# A nanobody against a Methylobacterium cold-shock protein

The starting design was a 121-residue nanobody (VHH), modelled against the strands and neighbouring loops of a cold-shock protein from Methylobacterium.

Target sequence: MSHKFKVGQNVRQLGISYAGNKSTVVDGLFEVVRLMPDDRSGEPCYRIKSAAGERAAREGELTLAS

Starting design: QWQLVESGGGLVQAGGSLRLSCTASGFTFSDLVLGWYRQTAGNEREWVAWILNNGRTYYADSVKGRFTISRDNAKNTVYLQMNSLKPEDTAVYYCAAVELGSTPGPYEQYWGQGTPVTVSS

Co-folded model of the target and the binder:
Amino acid sequence: MSHKFKVGQNVRQLGISYAGNKSTVVDGLFEVVRLMPDDRSGEPCYRIKSAAGERAAREGELTLAS
Amino acid sequence: QWQLVESGGGLVQAGGSLRLSCTASGFTFSDLVLGWYRQTAGNEREWVAWILNNGRTYYADSVKGRFTISRDNAKNTVYLQMNSLKPEDTAVYYCAAVELGSTPGPYEQYWGQGTPVTVSS
Repeated sequence: MSHKFKVGQNVRQLGISYAGNKSTVVDGLFEVVRLMPDDRSGEPCYRIKSAAGERAAREGELTLAS
Repeated sequence: QWQLVESGGGLVQAGGSLRLSCTASGFTFSDLVLGWYRQTAGNEREWVAWILNNGRTYYADSVKGRFTISRDNAKNTVYLQMNSLKPEDTAVYYCAAVELGSTPGPYEQYWGQGTPVTVSS
């Protein structure tokens, strides 16, 4: 109920990559594979997949892909 | 043609506050990831903060707890509220933008002209 996204939905994961004093926006397109328990802060979590494999994601990193 | 126009810089005493603004035009603002960098003479630009198009925020360790980034999509504007300012915060502050497309990056970063901030001791 608390999870905004559902298994099978296409999502974009946005993040920030740090290198020294620089930061860049990075992203990718994924499919939600599984809903995961909330993290310690209470944020819903997911397993997401692409052709490169599966990874974890926090809800605040995701937007619905269209 | 796009523009990013910063304002709000100036001279302030240590411990004081300033609020920087950056107004964007020529973009679909709701598709922008927006941020702030700063630069001192002789150094590379240093990242300060990002705000994603969904409102999630990220901060450099040196400013956490003192600076707050926010956005107003109705005004096409991103803000940086700078509190508890230190002389070390003295720099030219640059607005930065990334416009998200329908496909993943890499993306170009767009830059404003900069607004100078001086924090006197």

All structures here were predicted by computer, and all outcomes were calculated from their interfaces rather than measured. Numbering runs sequentially along each chain, with no antibody scheme, and residues belong to the binder unless marked as the target's.

The nanobody sat on a nonpolar patch formed by target L14, I16 and V25. It covered this patch with V33 from CDR1, W50, L52 and Y58 from CDR2, and V98 and L100 from CDR3. Polar contacts lay around it. In CDR3, Y107 and the backbones of G101 and S102 hydrogen-bonded to target R12, while in CDR2, N54 and R56 reached target G60 and E43, respectively. The framework also took part, with W47 resting on target Y18 and S23.

Each mutant was built from the best design so far, the incumbent, and compared with it.

## 1. Position 50

W to Y at position 50, in CDR2, lowered predicted affinity. W50 had lain against target I16 and V25 and hydrogen-bonded to target S23. The mutant could not be placed reliably, so any explanation is an inference, but tyrosine's smaller ring may have been unable to fill both roles.

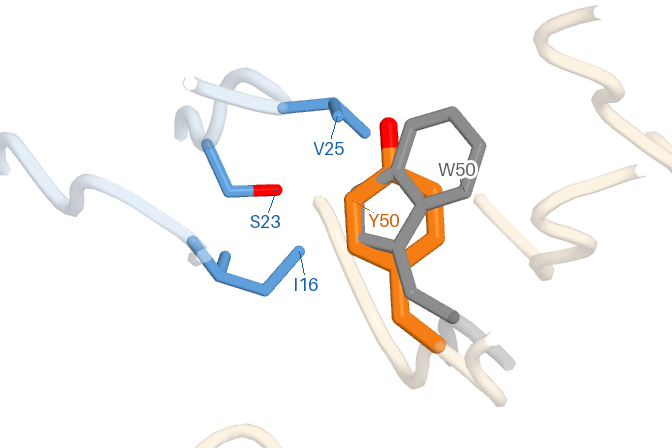
W to Y at position 50, with the old side chain in gray, the new one in orange and target I16, S23 and V25 in blue. The close-ups each come from a single predicted structure, whose polar contacts are dashed; a bond that most other predictions lack is treated as absent in the text.

## 2. Positions 53, 102 and 103

N to R at position 53, S to G at position 102 and T to D at position 103 were together predicted to diminish binding. N53 had only grazed target L14, as had T103 target R12, while the S102 backbone bonded to that arginine. No dependable pose emerged. Glycine might have loosened CDR3, although either new charge could also have been responsible.

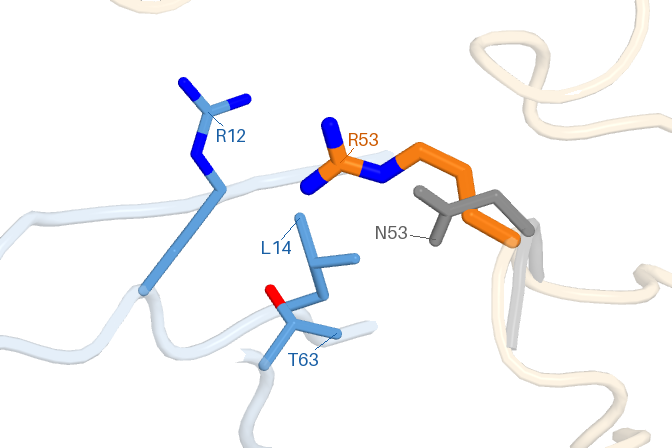
N to R at position 53, overlaid on the earlier pose, with target R12, L14 and T63.

## 3. Position 52

With L to F at position 52, the modelled interface deteriorated. This CDR2 leucine had nestled against target L14 and I16. Phenylalanine kept the nonpolar character, so its larger, flatter shape was the likelier problem, though the mutant's placement was too uncertain to show a clash.

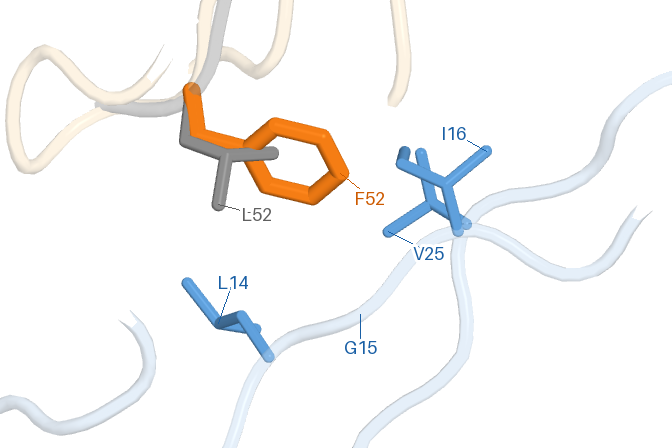
L to F at position 52, overlaid on the earlier pose, with target L14, G15, I16 and V25.

## 4. Positions 50, 104 and 109

This mutant combined W to K at position 50, P to T at position 104 and Q to N at position 109, and predicted affinity fell. W50 had covered the nonpolar patch and P104 had rested on target D27, G28 and L29, whereas Q109 had no lasting partner. Losing either ring plausibly cost packing, but the model offered no clear arrangement to inspect.

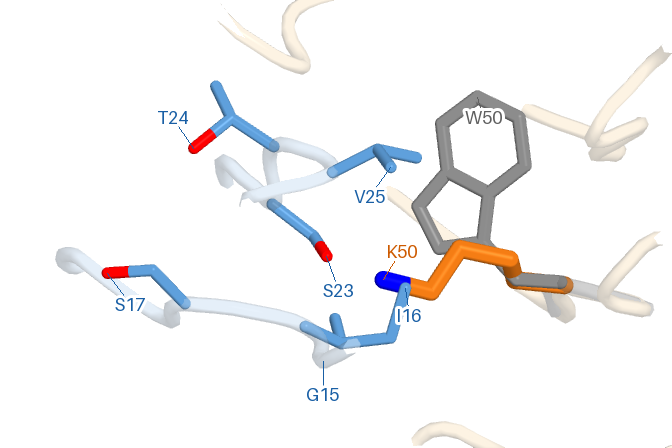
W to K at position 50, superimposed on the earlier pose, near target I16, S23 and V25.

## 5. Position 56

R to T at position 56 was predicted to diminish binding. R56 had formed a salt bridge with target E43 and touched target G60, while lying near the like charge of target R58. Threonine removed both attraction and repulsion and may have been too short to offer anything in exchange. Its own contacts remained unresolved.

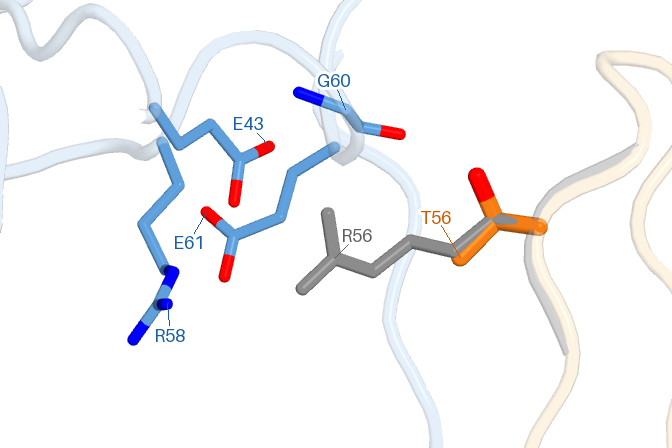
R to T at position 56, overlaid on the earlier pose, with target E43, R58, G60 and E61.

## 6. Positions 58 and 98

After Y to F at position 58 and V to F at position 98, predicted affinity fell. Y58 had leaned on target I16, and V98 on target V25. With no trustworthy pose, the loss of a hydroxyl in CDR2 could not be separated from possible crowding in CDR3.

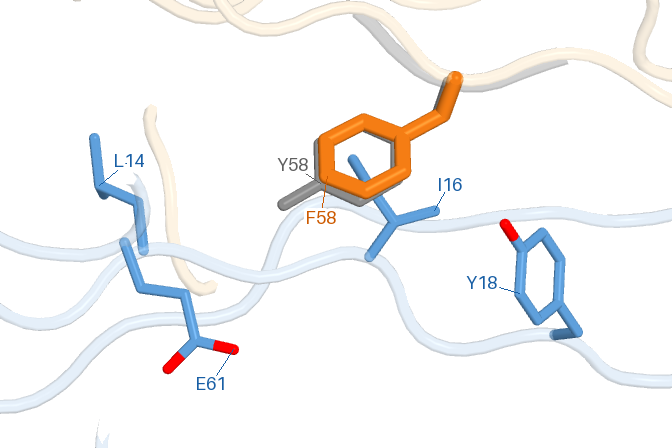
Y to F at position 58, superimposed on the earlier pose, with target L14, I16, Y18 and E61.

## 7. Positions 33, 50 and 104

V to L at position 33, W to H at position 50 and P to Q at position 104 made the modelled interface deteriorate. V33 and W50 had both met target V25, and P104 had lain along target D27 to L29. The mutant's orientation was uncertain. Every replacement of W50 had now accompanied a setback, consistent with a need for its broad ring, although only tyrosine was tested alone.

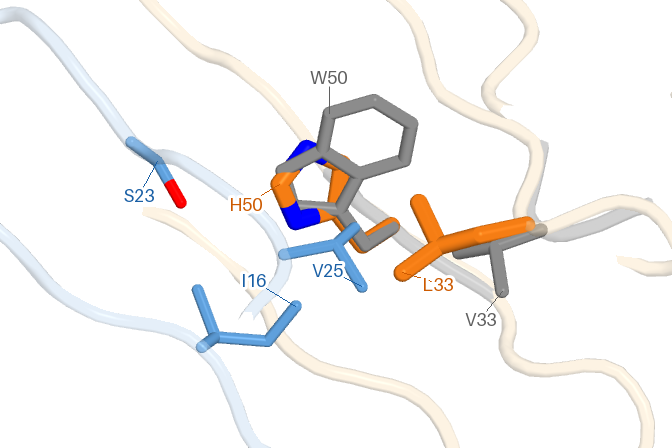
W to H at position 50 and V to L at position 33, overlaid on the earlier pose, with target I16, S23 and V25.

## 8. Position 54

N to Y at position 54 reduced predicted affinity. The CDR2 asparagine had hydrogen-bonded to the backbone of target G60 and touched target T63. Backbone groups have little freedom to adjust to a partner, so the much longer tyrosine probably could not reproduce that bond, though no reliable structure confirmed this.

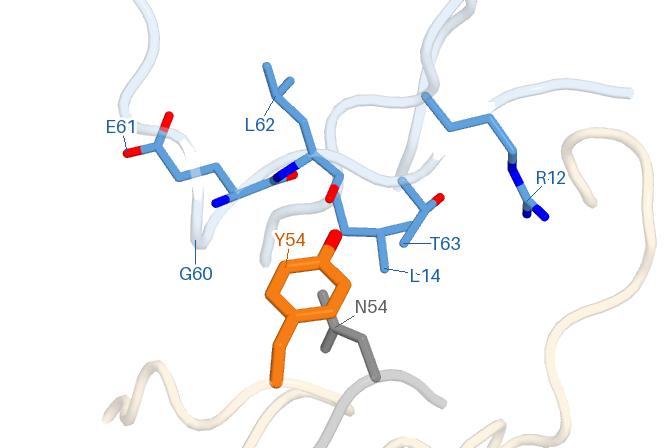
N to Y at position 54, beside target G60, E61, L62 and T63.

## 9. Positions 58, 105 and 107

Y to K at position 58, G to S at position 105 and Y to T at position 107 were jointly predicted to diminish binding. Y58 had contacted target I16, G105 had brushed target D27, and Y107 had hydrogen-bonded to target R12 and D27. The mutant found no convincing fit, perhaps because both CDR2 and CDR3 lost an aromatic contact.

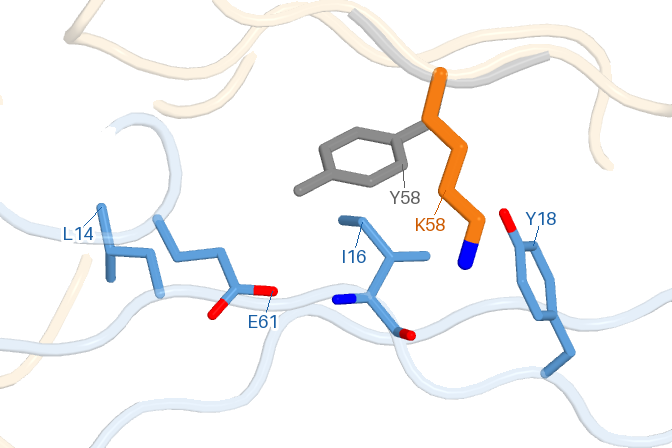
Y to K at position 58, overlaid on the earlier pose, with target L14, I16, Y18 and E61.

## 10. Position 100

With L to K at position 100, predicted affinity fell. The CDR3 leucine had sat against target L14. Although the lysine could not be located with confidence, a charge beside that nonpolar residue would be expected to pay a price for shedding water.

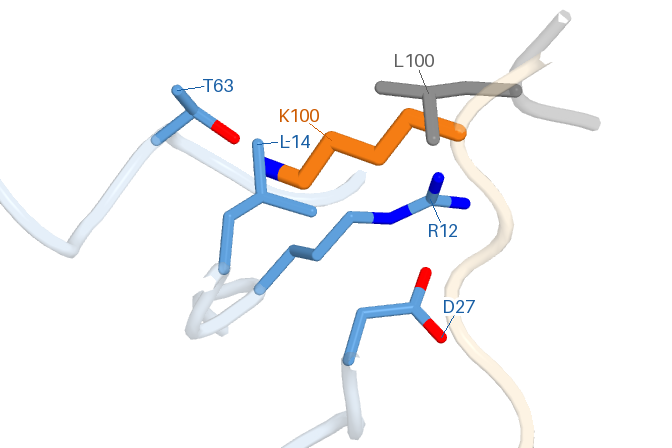
L to K at position 100, superimposed on the earlier pose, with target R12, L14, D27 and T63.

## 11. Positions 54 and 56

N to S at position 54 was paired with R to E at position 56, and the modelled interface deteriorated. N54 had bonded to the target G60 backbone, and R56 to target E43. Glutamate might have attracted target R58, but it also risked repulsion from target E43 and E61, and serine may have fallen short of the backbone. The geometry was too doubtful to decide.

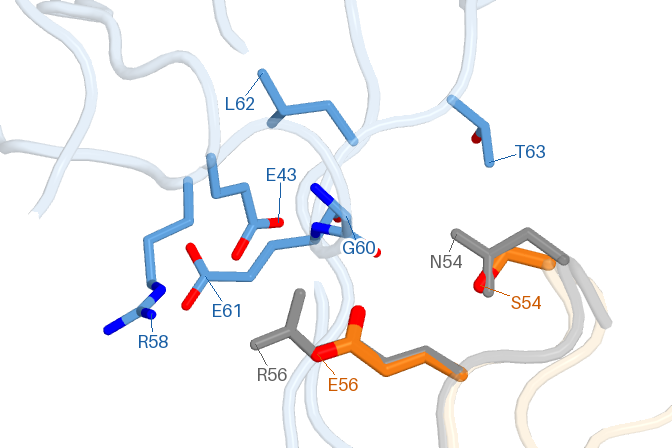
R to E at position 56 and N to S at position 54, overlaid on the earlier pose, with target E43, R58, G60 and T63.

## 12. Positions 101 and 107

G to D at position 101 with Y to F at position 107 lowered predicted affinity. The G101 backbone had bonded to target R12, and Y107 to target R12 and D27. Phenylalanine lacked the hydroxyl for such bonds, and aspartate may have strained a turn suited to glycine. No secure pose distinguished these possibilities, and the starting design remained the incumbent.

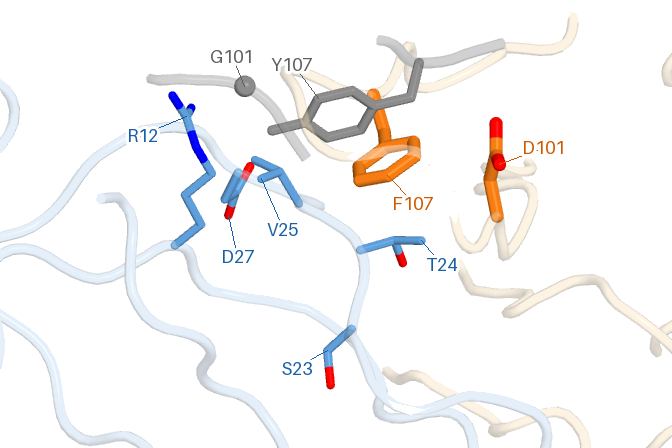
Y to F at position 107 and G to D at position 101, with target R12, V25 and D27.

## 13. Positions 31 and 56

D to R at position 31 and R to Y at position 56 were predicted to boost binding, and both were carried forward. Position 31, in CDR1, had no persistent target contact before or after. Y56 gave up the salt bridge to target E43 but stayed against target G60 and gained a hydrogen bond to its backbone. Elsewhere, P104 came to rest on target R12.

Tyrosine plausibly relieved the repulsion from target R58 while keeping a reach that threonine had lacked. The mutation was never tested alone, however, so an indirect contribution from R31 remained possible.

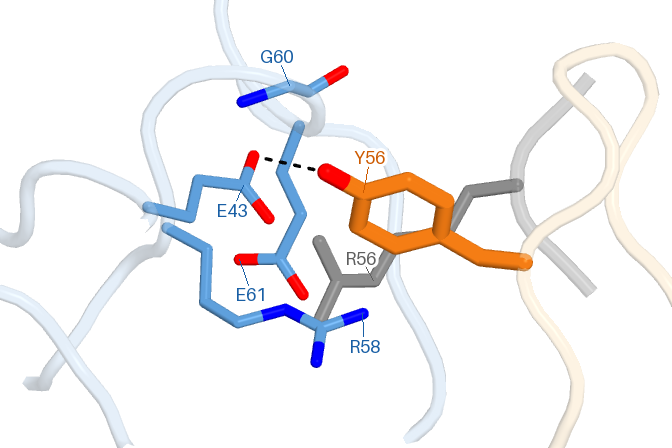
R to Y at position 56, with target E43, R58, G60 and E61.

## 14. Positions 53, 56 and 58

After N to R at position 53, Y to E at position 56 and Y to F at position 58, predicted affinity fell sharply. In the incumbent, N53 skimmed target L14, Y56 bonded to target G60, and Y58 lay on target I16 and Y18. The mutant had no well-defined placement. Each new residue had appeared in an earlier unsuccessful combination, so none could be singled out, though exchanging a ring for an acid near target E43 was a plausible cost.

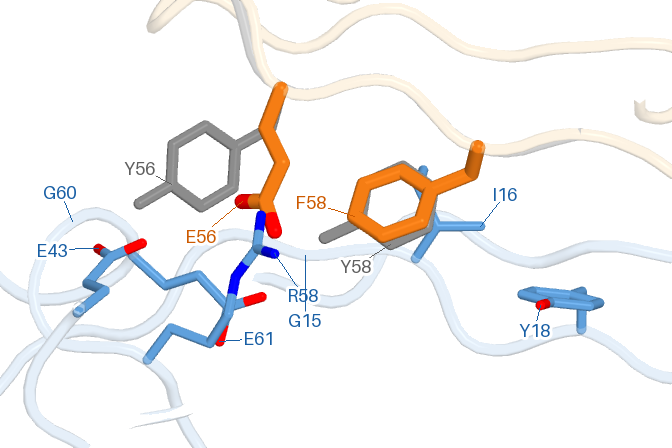
Y to F at position 58 and Y to E at position 56, overlaid on the earlier pose, with target I16, Y18, E43 and G60.

## 15. Position 100

L to V at position 100 raised predicted affinity, and this mutant became the incumbent. Valine kept the contact with target L14. Over in CDR2, Y56 gained packing against target E43, and L52 exchanged its contact with target L14 for one with target G15.

Here the credit belonged to a single mutation. Read alongside the lysine mutant, it suggested that the site suited a compact nonpolar residue, perhaps because a shorter side chain let the neighbouring loops settle differently.

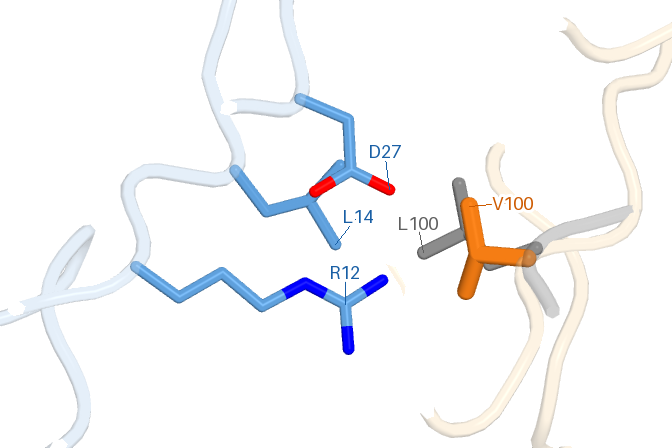
L to V at position 100, with target R12, L14 and D27.

## 16. Positions 56 and 103

Y to R at position 56 and T to S at position 103 were predicted to diminish binding greatly. By now Y56 hydrogen-bonded to target E43 and fitted against target E43, R58 and G60, whereas T103 hardly reached target R12. Returning a positive charge beside target R58 seemed the likelier cause, but the accompanying mutation and an unreliable pose left that unproven.

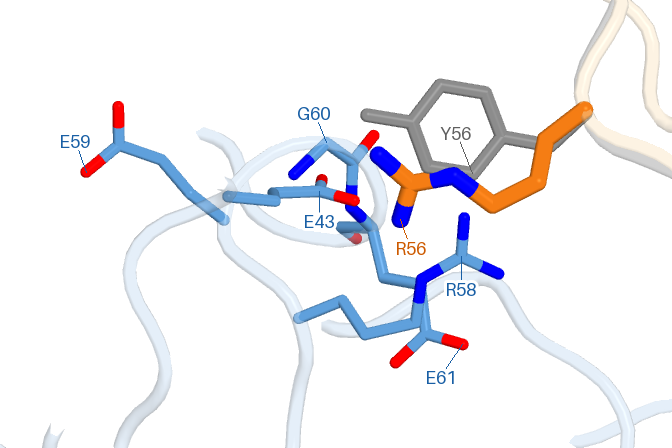
Y to R at position 56, superimposed on the earlier pose, with target E43, R58 and G60.

## 17. Positions 53, 102 and 107

With N to P at position 53, S to D at position 102 and Y to K at position 107, predicted affinity rose steeply, and all three entered the incumbent. P53 pressed against target L14, which asparagine had only grazed. D102 preserved the backbone hydrogen bond to target R12. K107 replaced tyrosine's hydrogen bonds with a salt bridge to target D27, although it lay near the positive target R12.

Elsewhere, G105 gained a backbone-to-backbone hydrogen bond with target D27, V33 regained contact with target V25, and L52 left target G15. Proline may have steadied CDR2, and aspartate may have offset the local positive charge. Lysine offered target D27 a charged partner, as threonine and phenylalanine could not, but the share due to each mutation was unknown.

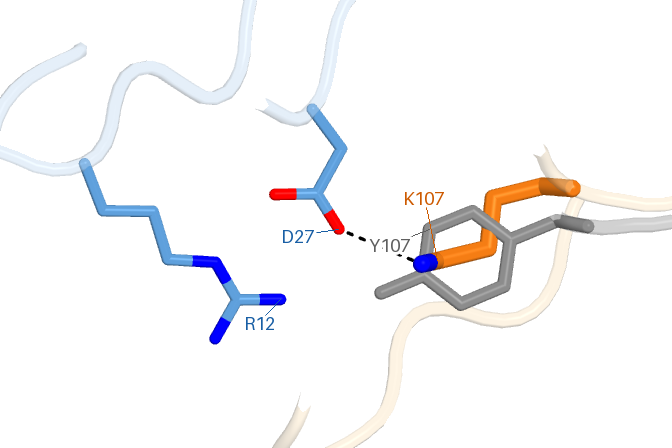
Y to K at position 107, with target R12 and D27.

## 18. Positions 52 and 98

L to Y at position 52 and V to I at position 98 made the modelled interface deteriorate severely. Y52 still met target L14 and I16, adding a hydrogen bond to the target L14 backbone and contact with target E61. I98 reached target I16 as well as V25.

However, the whole nanobody shifted. V33 lost target L14 and V25, E44 replaced E46 against target N21, and Y56 and Y58 formed hydrogen bonds to target E59 and E43, respectively. The new contacts did not explain the decline. Extra bulk may have levered the binder out of a better fit, in keeping with the earlier phenylalanine mutants at these positions.

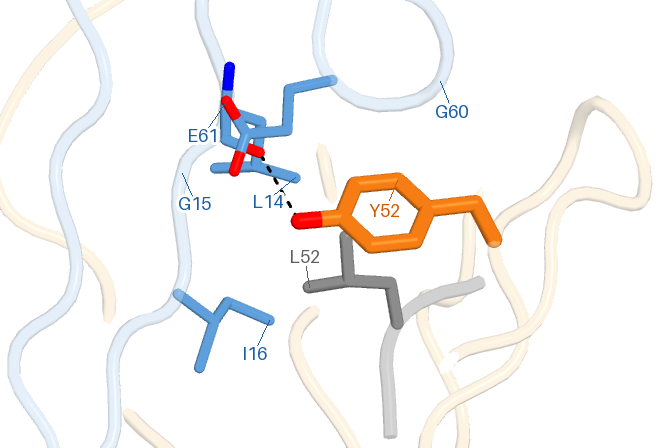
L to Y at position 52, with target L14, G15, I16, G60 and E61.

## 19. Positions 33 and 100

V to Y at position 33 with V to M at position 100 caused a large fall in predicted affinity, and the incumbent stood. Both valines had touched target L14, and V33 also met target V25. Larger side chains probably overfilled this region, although no credible pose showed which mattered more.

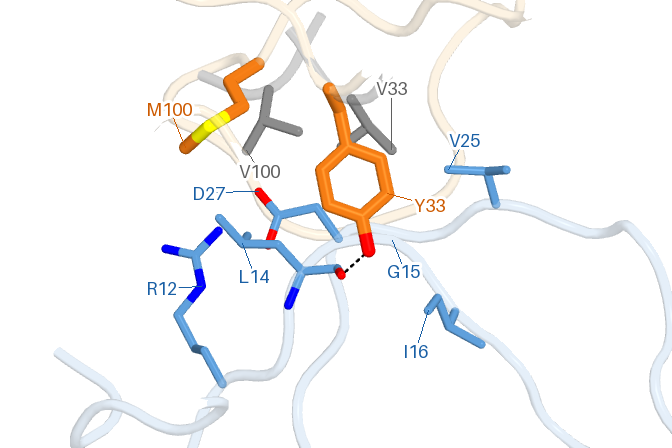
V to Y at position 33 and V to M at position 100, with target L14, I16 and V25.

## The final design and what the target wanted

The best design was mutant 17, whose predicted affinity was far above that of the start. It carried R31, P53, Y56, V100, D102 and K107.

Final sequence: QWQLVESGGGLVQAGGSLRLSCTASGFTFSRLVLGWYRQTAGNEREWVAWILPNGYTYYADSVKGRFTISRDNAKNTVYLQMNSLKPEDTAVYYCAAVEVGDTPGPKEQYWGQGTPVTVSS

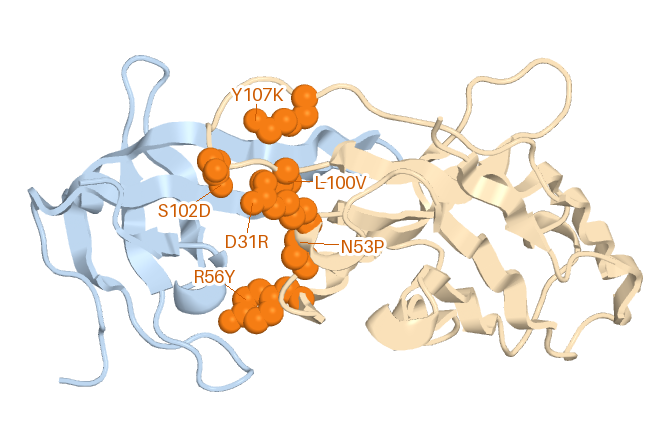
The whole final complex, with the target in pale blue, the binder in pale orange and side chains that differ from the start as orange spheres.

In this confidently modelled interface, the centre remained target L14, I16 and V25. The predictions favored covering it with aromatic W50 and Y58 and with modestly sized nonpolar residues: V33, L52, P53, V98 and V100. The framework extended the footprint, with W47 against target Y18, K22 and S23, Y37 and E46 hydrogen-bonded to target S23 and N21, respectively, and E44 paired with target K22. These framework positions were never varied.

Around the rim, the predictions favored a small amide at position 54 for the target G60 backbone and a neutral tyrosine at position 56 among target E43, R58 and G60. In CDR3 they favored G101 and D102 presenting their backbones to target R12, P104 lying along target D27 to L29, and G105 and K107 engaging target D27. Several of these preferences rested on combined mutations, and R31 had no evident interface role.

The computed outcomes argued against replacing W50, enlarging positions 33, 52, 54 or 98, putting a long or charged side chain at position 100, or using a short or charged one at position 56. Overall, they favored a closely fitted nonpolar centre without added bulk, bordered by polar groups matched to the target's backbone and charges.